Editing an antibody against a Rhizobium DUF6894 protein

The target is a DUF6894 domain-containing protein from Rhizobium, or possibly one domain of it: MKRFFFNIREGDDLIEDPDGTLLSDLTSAISEANGAARELLAAEIRNGGSADGRSIEIVDETRTVVAVIALRSIVAGQ

The starting binder is an antibody Fv with a heavy and a light chain: VH: QVQLVQSGAEVKKPGSSVKVSCKASGGDFRNFIISWVRQAPGQGLEWMGGIIPRYGTTNYAQKFQGRVTITADESTSTAYMELSSLRSEDTAVYYCARSKPVFPSAFDIWGQGTMVTVSS VL: DIQMTQSPSTLSASVGDRVTITCRASRDNYNYFAWYQQKPGKAPKLLIYLASRLQSGVPSRFSGSGSGTEFTLTISSLQPDDFATYYCQQSDLKNTYTFGGGTKVEIK

Modelled complex:
């Protein structure tokens, strides 16, 4: 089990994950981030907005960004 | 380890107000989302509203709009819910719950609940 | 305004049974669904988020599935600790939240 942090970035604005999530590996963390991106995108659609410009940065325990999931890359309904 | 501890039980008269506190320990309180959920005796769960402490941004269920005020104090890591114009139907256990910005709908940490009894 | 129909309202089962609880939403909110367990006198506990993701520390006998407007919580082999009330939850259009009416799982 490894701890991953799921930060929300829009330009220079960063909202950091306050305590992270224990997951088995990076593949699991990417799956988690895709789910998070879909939820955030769905909220934007419900409010008539656009999700462009936001991303989820997956950060490991060494504070290294190990993956980035752009919200605009998510196909609705997945 | 994140924990939420709520203020003690209250007995109130109709027409008065109640203010319940929810103190967080652990984690970065500013990046929590704090929601308030109530449960009348023998009934289900009802979301009332929430706050993002970093921004002071609030959102309220339409049913409670105008009667509920949710606030947060970053210096004490404490959220508050105030419900005004109390009626007997407001008798319930009031919970605070935390979610994270990345999964705002997943209430993964809950306070112990605060019983509010409204009676004449 | 999302209306949630959770069924059944009460379910009698024996240890070892497979238990399925269903929630139907009045409209599709693009896959957000969570499931909570609550025991008498206790706060709810998150079991499942994003319809199918198991919360850390929750036994693997719990699983969630579904999409669109119909979602299920399944307990593959009911244990004594699982006698409780279960609630589903979905996001509203205004980023507010609606819970189902609950399913009480009782000893048969």

The site has two main parts. The heavy chain meets the target's I15 and the acidic loop after it, E16 to G20, while the light chain and heavy CDR-H3 lie along a target helix bearing E32, E39 and R46. Numbering is sequential along each chain, and the parent is the best design so far. Every structure and change in binding here comes from computation, not from experiment.

1. Is light Y30K a gain, a loss or neutral for binding? Neutral, by prediction. The CDR-L1 tyrosine rests against the target's A42 and I45, whereas lysine only grazes A42 and G77. That small hydrophobic contact seems dispensable, and the starting design remains the parent.

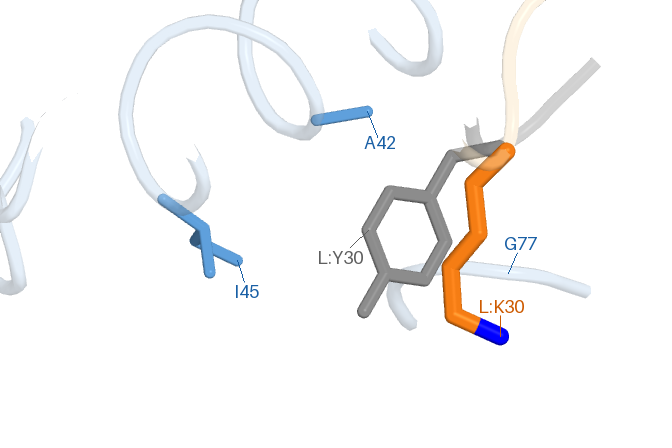
Light Y30K near target A42, I45 and G77, with the old side chain gray, the new one orange and the target's residues blue. Here and below, any dashes link polar atoms that lie close in one sampled model; the description keeps to bonds found in a majority of the models.

2. True or false: heavy F103D weakens predicted binding. True, and by a lot. This CDR-H3 phenylalanine lies against E32 and A36 on the target helix, and with aspartate the complex cannot be modelled reliably. Losing the ring and placing a negative charge beside E32 are both plausible causes. The edit is dropped.

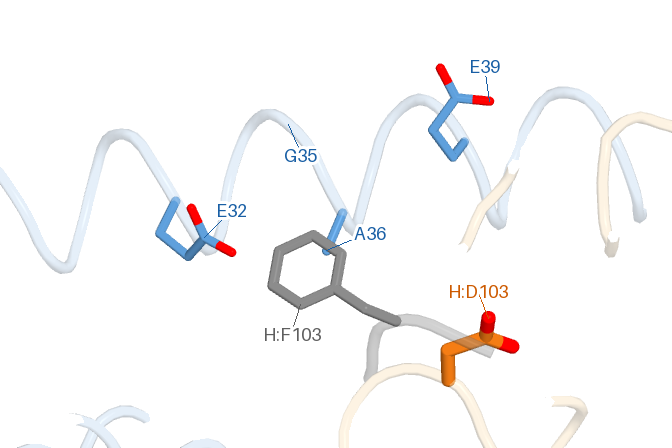
Heavy F103D with target E32, G35, A36 and E39.

3. Might heavy S105K be expected to bind more poorly? Yes, poorer binding is expected. The CDR-H3 serine hydrogen-bonds to the target's E39 through both backbone and side chain. Lysine offers a complementary charge, but the variant has no dependable pose, perhaps because so long a side chain cannot fit that close arrangement. Serine stays.

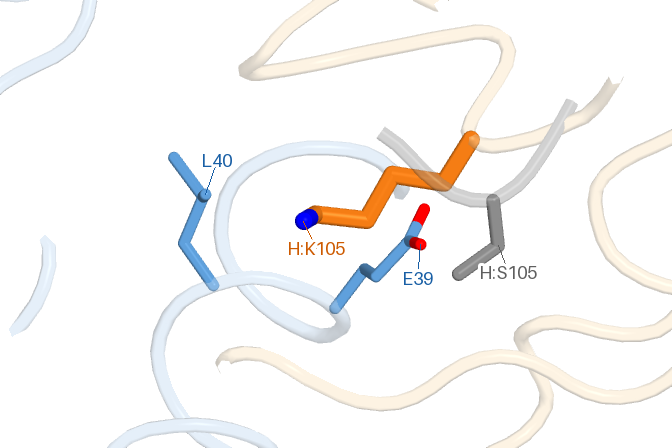
Heavy S105K laid onto the parent's pose, with target E39 and L40.

4. Do heavy P104L and light L93V together make a gain, a loss or no difference? A large predicted loss. In the parent, the CDR-H3 proline sits against the target's E39 and the CDR-L3 leucine against R46; the variant's placement is uncertain. Leucine could loosen the heavy loop, or valine could fall short of R46, but this round cannot separate them. Neither is kept.

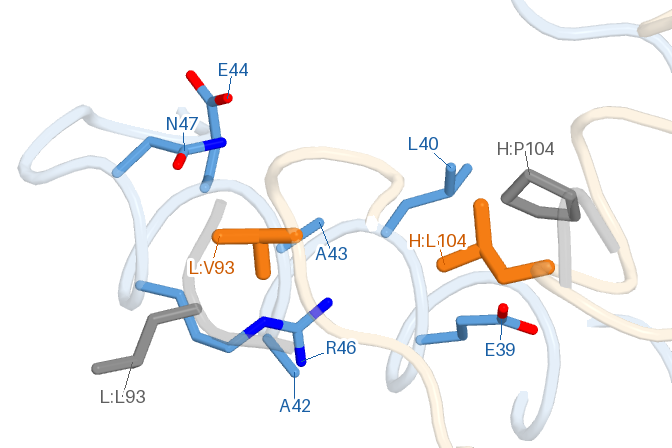
Heavy P104L and light L93V laid onto the parent's pose, near target E39, L40, A43 and R46.

5. True or false: light Y32R makes a weaker binder. False; predicted binding barely shifts. Like the CDR-L1 tyrosine, arginine leans on the target's E39, and it adds a salt bridge there. Charged groups must shed water to pair, which may cancel the benefit. The parent stands.

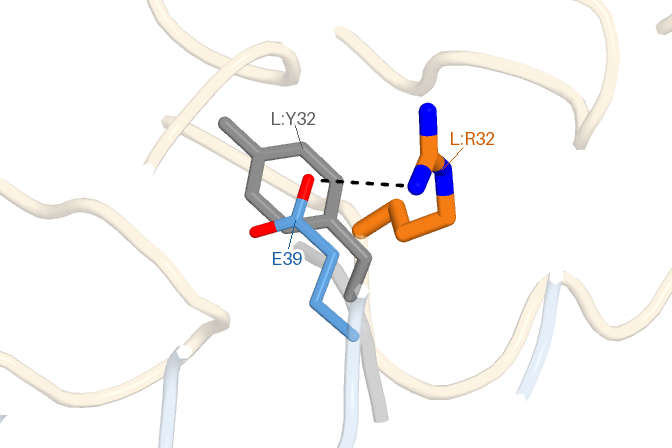
Light Y32R with target E39.

6. Should we expect poorer binding from heavy F103Y with light R53W? No, it should be similar. Tyrosine keeps the ring against the target's E32 and A36 and adds a hydrogen bond to E32. In CDR-L2, tryptophan rests on S31 and E32, giving up arginine's salt bridge to E32 and hydrogen bond to the S31 backbone, but also its unfavorable closeness to R38. These effects may offset each other, and the pair is set aside.

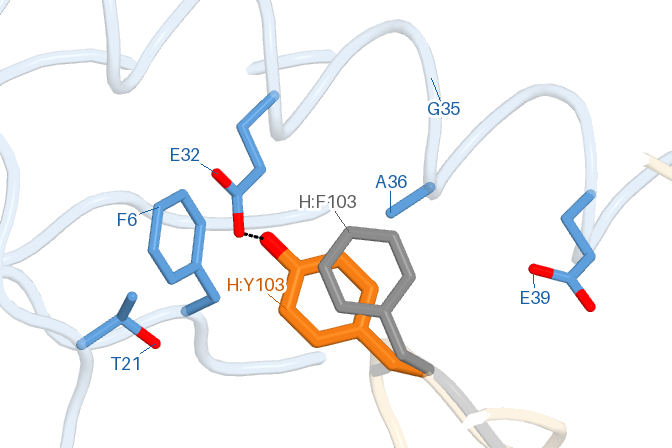
Heavy F103Y with target residues including E32, G35, A36 and E39.

7. Where does heavy D28V fall: gain, loss or neutral? It is computed to be neutral. The CDR-H1 aspartate sits against the target's P18, which valine only brushes. Removing a negative charge near the acidic loop is apparently not enough by itself, so the parent is unchanged.

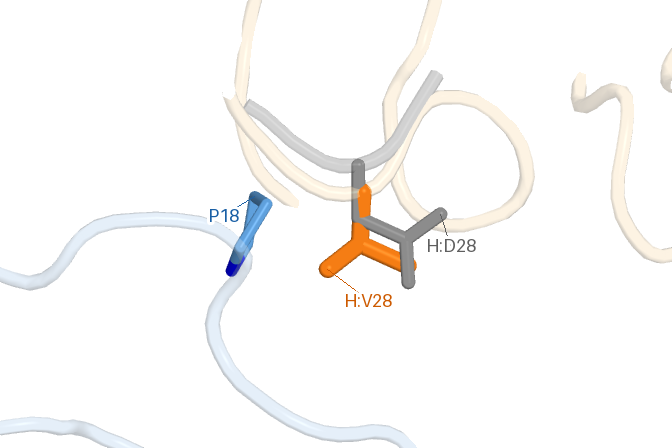
Heavy D28V with target P18.

8. True or false: light Y49R lowers affinity. False; the predicted affinity hardly moves. This framework tyrosine lies against the target's E32 and hydrogen-bonds to it, and arginine substitutes a salt bridge. One polar partner for the glutamate seems about as useful as the other. Tyrosine remains.

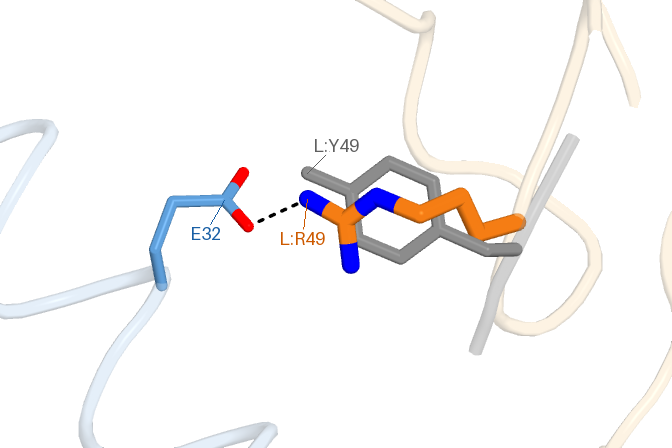
Light Y49R with target E32.

9. Is heavy P101Y likely to bind less well? Yes, it is predicted to. The CDR-H3 proline nestles against the target's I15, and with tyrosine no trustworthy pose emerges. The larger ring may crowd this spot, or the loop may need proline's rigidity. The edit is discarded.

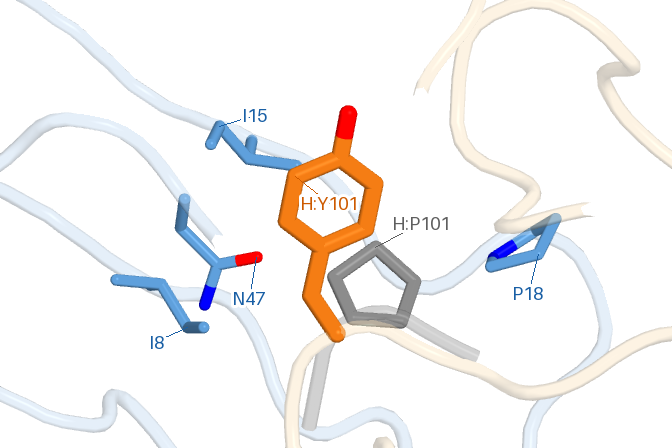
Heavy P101Y with target I8, I15, P18 and N47.

10. How would you class heavy D28I: gain, loss or neutral? A predicted gain. Isoleucine lies against the target's P18 as aspartate does, and a hydrogen bond now joins the two backbones. Light Y32 also gains one to the E39 backbone. Since valine makes no difference, isoleucine's extra carbon probably helps seat CDR-H1 on the proline. This design becomes the parent.

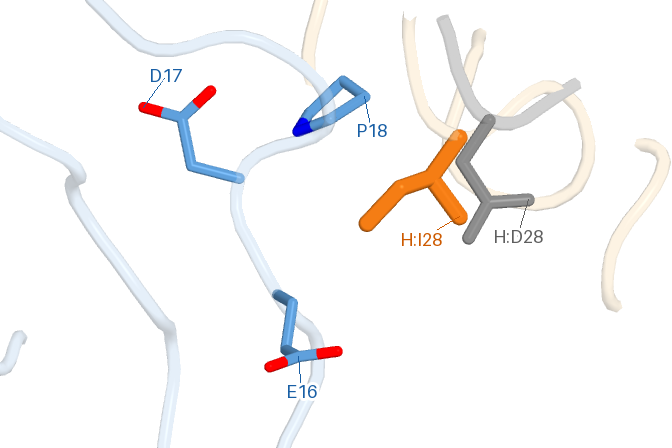
Heavy D28I with target E16, D17 and P18.

11. True or false: heavy Y55L with light Y49F weakens binding. True, according to the prediction. Heavy Y55 in CDR-H2 only skims the target's I15, and leucine makes no lasting contact. Light F49 lacks the hydroxyl that bonds to E32 and scarcely meets that residue. Losing this polar link is a plausible cause, since arginine supplies one and is tolerated, but either edit could be responsible. Both are dropped.

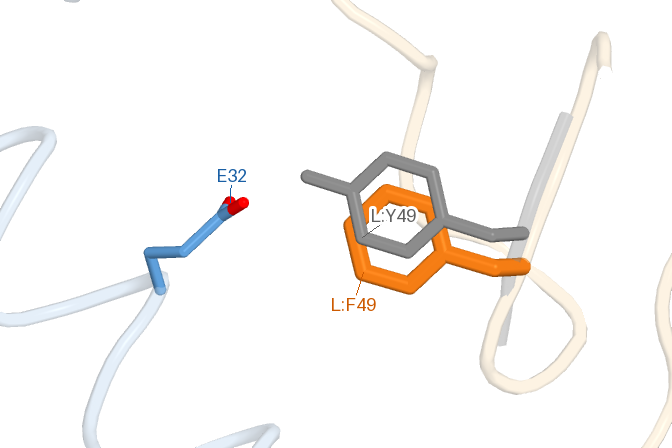
Light Y49F with target E32.

12. Would you expect heavy F103H to bind more poorly? No, binding should be much the same. Histidine keeps phenylalanine's contact with the target's E32 and A36, loses G35, and hydrogen-bonds to both E32 and E39. A polar ring suits these glutamates, though its new bonds may only repay the lost hydrophobic contact. The parent stands.

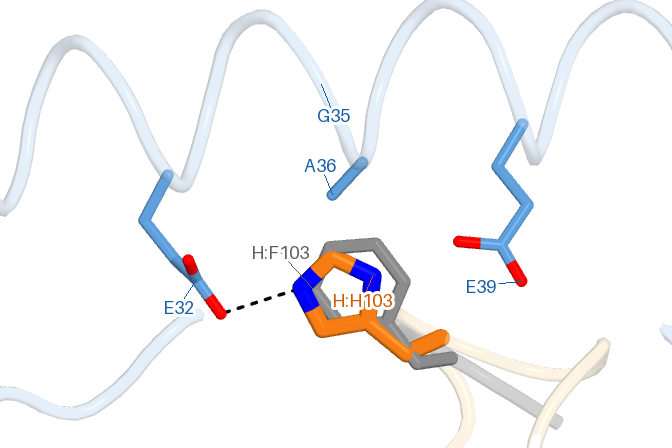
Heavy F103H with target E32, G35, A36 and E39.

13. Gain, loss or neutral: which describes light Y32N? The prediction is neutral. In this parent, tyrosine lies against the target's E39, A42 and R46, hydrogen-bonding to R46 and to the backbones of E39 and A43. Asparagine hardly reaches E39. Light R53 no longer sits close to the target's R38, but the contacts do not really explain why so much can go at no cost. Tyrosine stays.

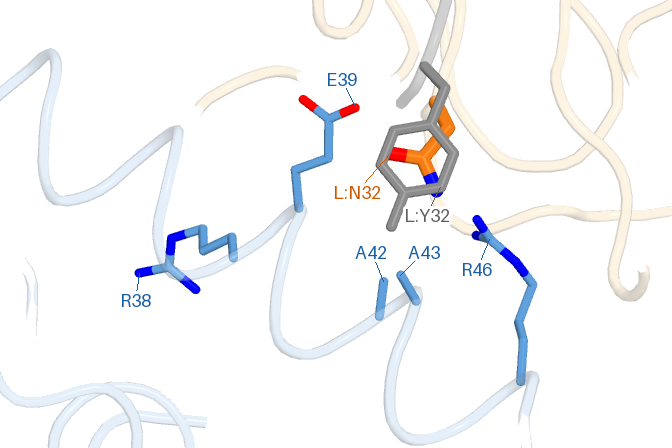
Light Y32N with target R38, E39, A42, A43 and R46.

14. True or false: heavy N31D makes a weaker binder. True, it is predicted to be far weaker. The CDR-H1 asparagine hydrogen-bonds to the target's E16 backbone and rests on P18; the variant cannot be placed with confidence. Aspartate has nearly the same shape, so the likely trouble is chemical: it loses a hydrogen-bond donor and brings negative charge to an acidic loop. Asparagine is retained.

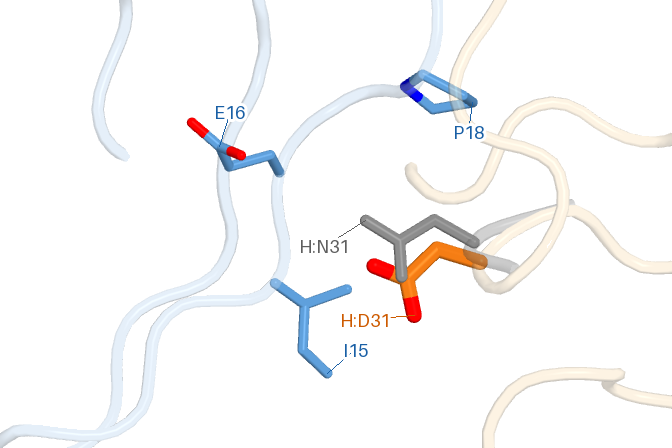
Heavy N31D laid onto the parent's pose, with target I15, E16 and P18.

15. Might heavy P101S bind more poorly? Yes, much poorer binding is expected. Proline's contact with the target's I15 again gives way to an unreliable pose. Small serine and bulky tyrosine both fare badly, so crowding cannot be the whole explanation. Proline probably matters for shaping CDR-H3 as well as for fitting I15, and it stays.

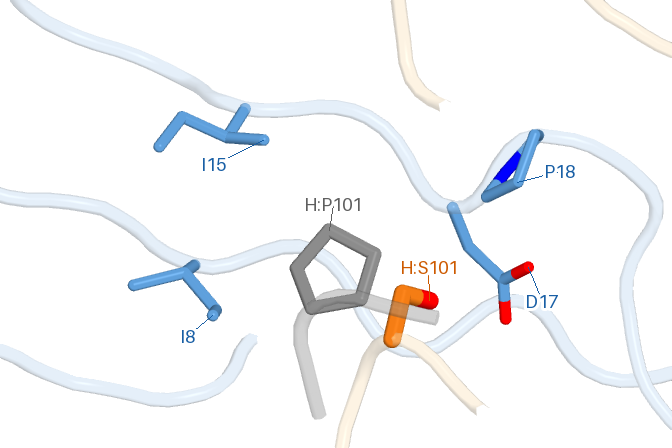
Heavy P101S laid onto the parent's pose, with target I8, I15, D17 and P18.

16. Does light S56L count as a gain, a loss or neutral? It is computed as a gain. The CDR-L2 serine only just reaches the target's L22, while leucine settles against it. Pairing two leucines probably buries more hydrophobic surface at the edge of the site. The edit joins heavy D28I in the new parent.

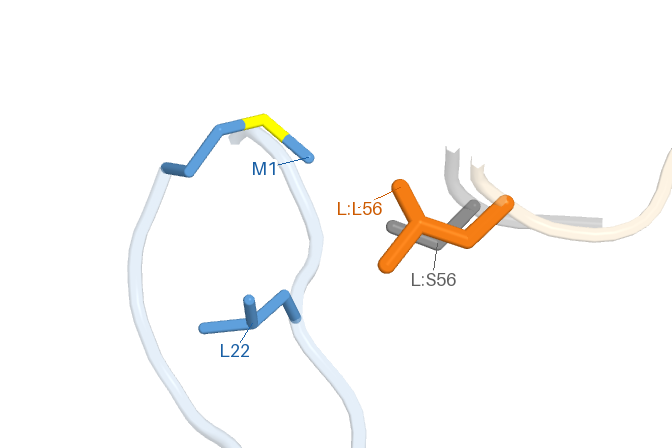
Light S56L with target M1 and L22.

17. True or false: light R53W on its own weakens binding. True, predicted binding falls. Tryptophan covers the target's S31, E32 and G35, but that apparently does not replace arginine's salt bridge to E32 and hydrogen bond to the S31 backbone. In round 6, heavy F103Y may have masked this cost, although the parent also differs. Arginine is kept.

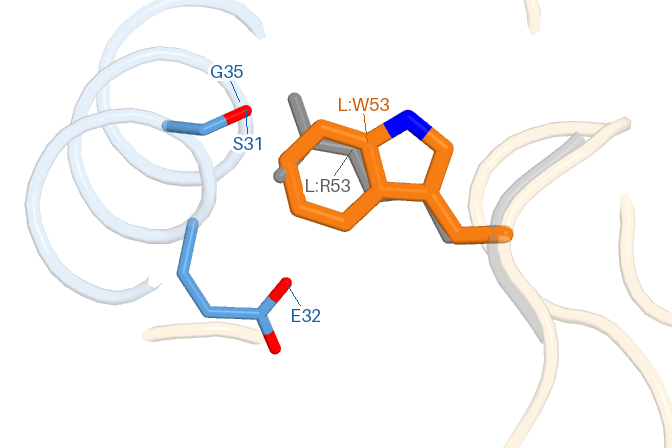
Light R53W with target S31, E32 and G35.

18. Might heavy F103H with light N31T be expected to bind more poorly? No, it should bind better. Histidine again gives up some of phenylalanine's packing and hydrogen-bonds to the target's E32 and E39. Light N31 in CDR-L1 has no stable target contact, and threonine only brushes R46, while neighboring Y30 gains a backbone hydrogen bond to R46 and Y32 stops resting on it. Histidine alone is neutral on an earlier parent and threonine is never tried alone, so the credit belongs to the pair. Both are kept.

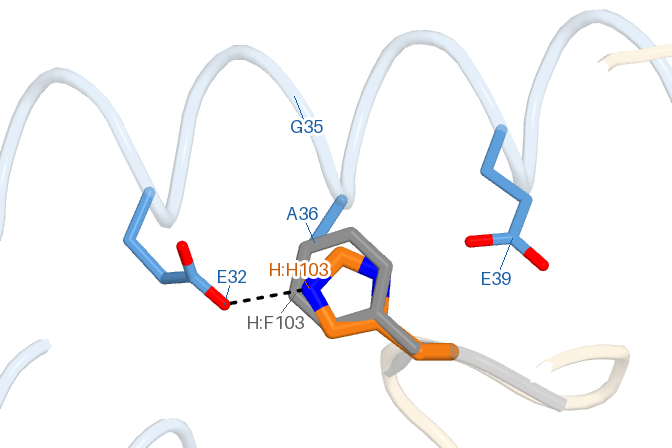
Heavy F103H with target E32, G35, A36 and E39.

The best design carries heavy D28I and F103H with light N31T and S56L. It is predicted to bind far better than the starting design, and its interface is modelled with confidence: VH: QVQLVQSGAEVKKPGSSVKVSCKASGGIFRNFIISWVRQAPGQGLEWMGGIIPRYGTTNYAQKFQGRVTITADESTSTAYMELSSLRSEDTAVYYCARSKPVHPSAFDIWGQGTMVTVSS VL: DIQMTQSPSTLSASVGDRVTITCRASRDNYTYFAWYQQKPGKAPKLLIYLASRLQLGVPSRFSGSGSGTEFTLTISSLQPDDFATYYCQQSDLKNTYTFGGGTKVEIK

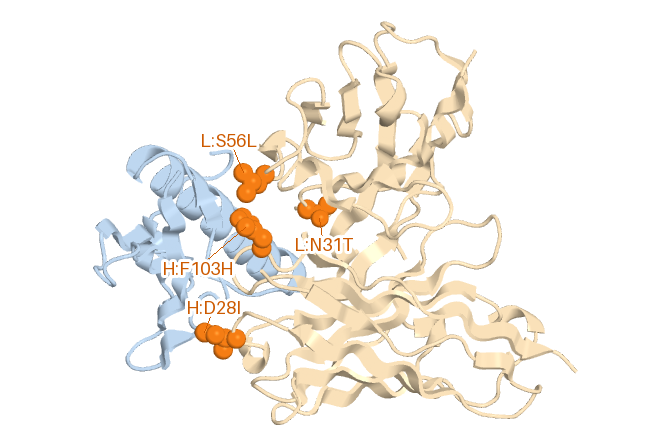
The whole final complex, with the target pale blue, the binder pale orange and side chains that differ from the start as orange spheres.

What, then, does this target want? Around its acidic loop, the predictions favor isoleucine at heavy 28 against P18, asparagine at heavy 31 for the E16 backbone, and proline at heavy 101 against I15. Heavy R98 and K100 pair with the loop's aspartates, although neither is tested by an edit. Nearby, the target's L22 favors a hydrophobic partner, leucine at light 56.

Along the helix, the predictions favor a ring at heavy 103, best seen as histidine alongside threonine at light 31, and a small serine at heavy 105 to bond with E39. The target's E32 is well served by arginine at light 53 and a polar partner at light 49. Light 30 and 32 tolerate the changes tried, while heavy P104 and light L93 are safest left alone, since changing both is costly.

Above all, the predictions argue against adding negative charge beside the target's acidic residues, replacing heavy P101, or trading a well-placed polar bond for bulk alone.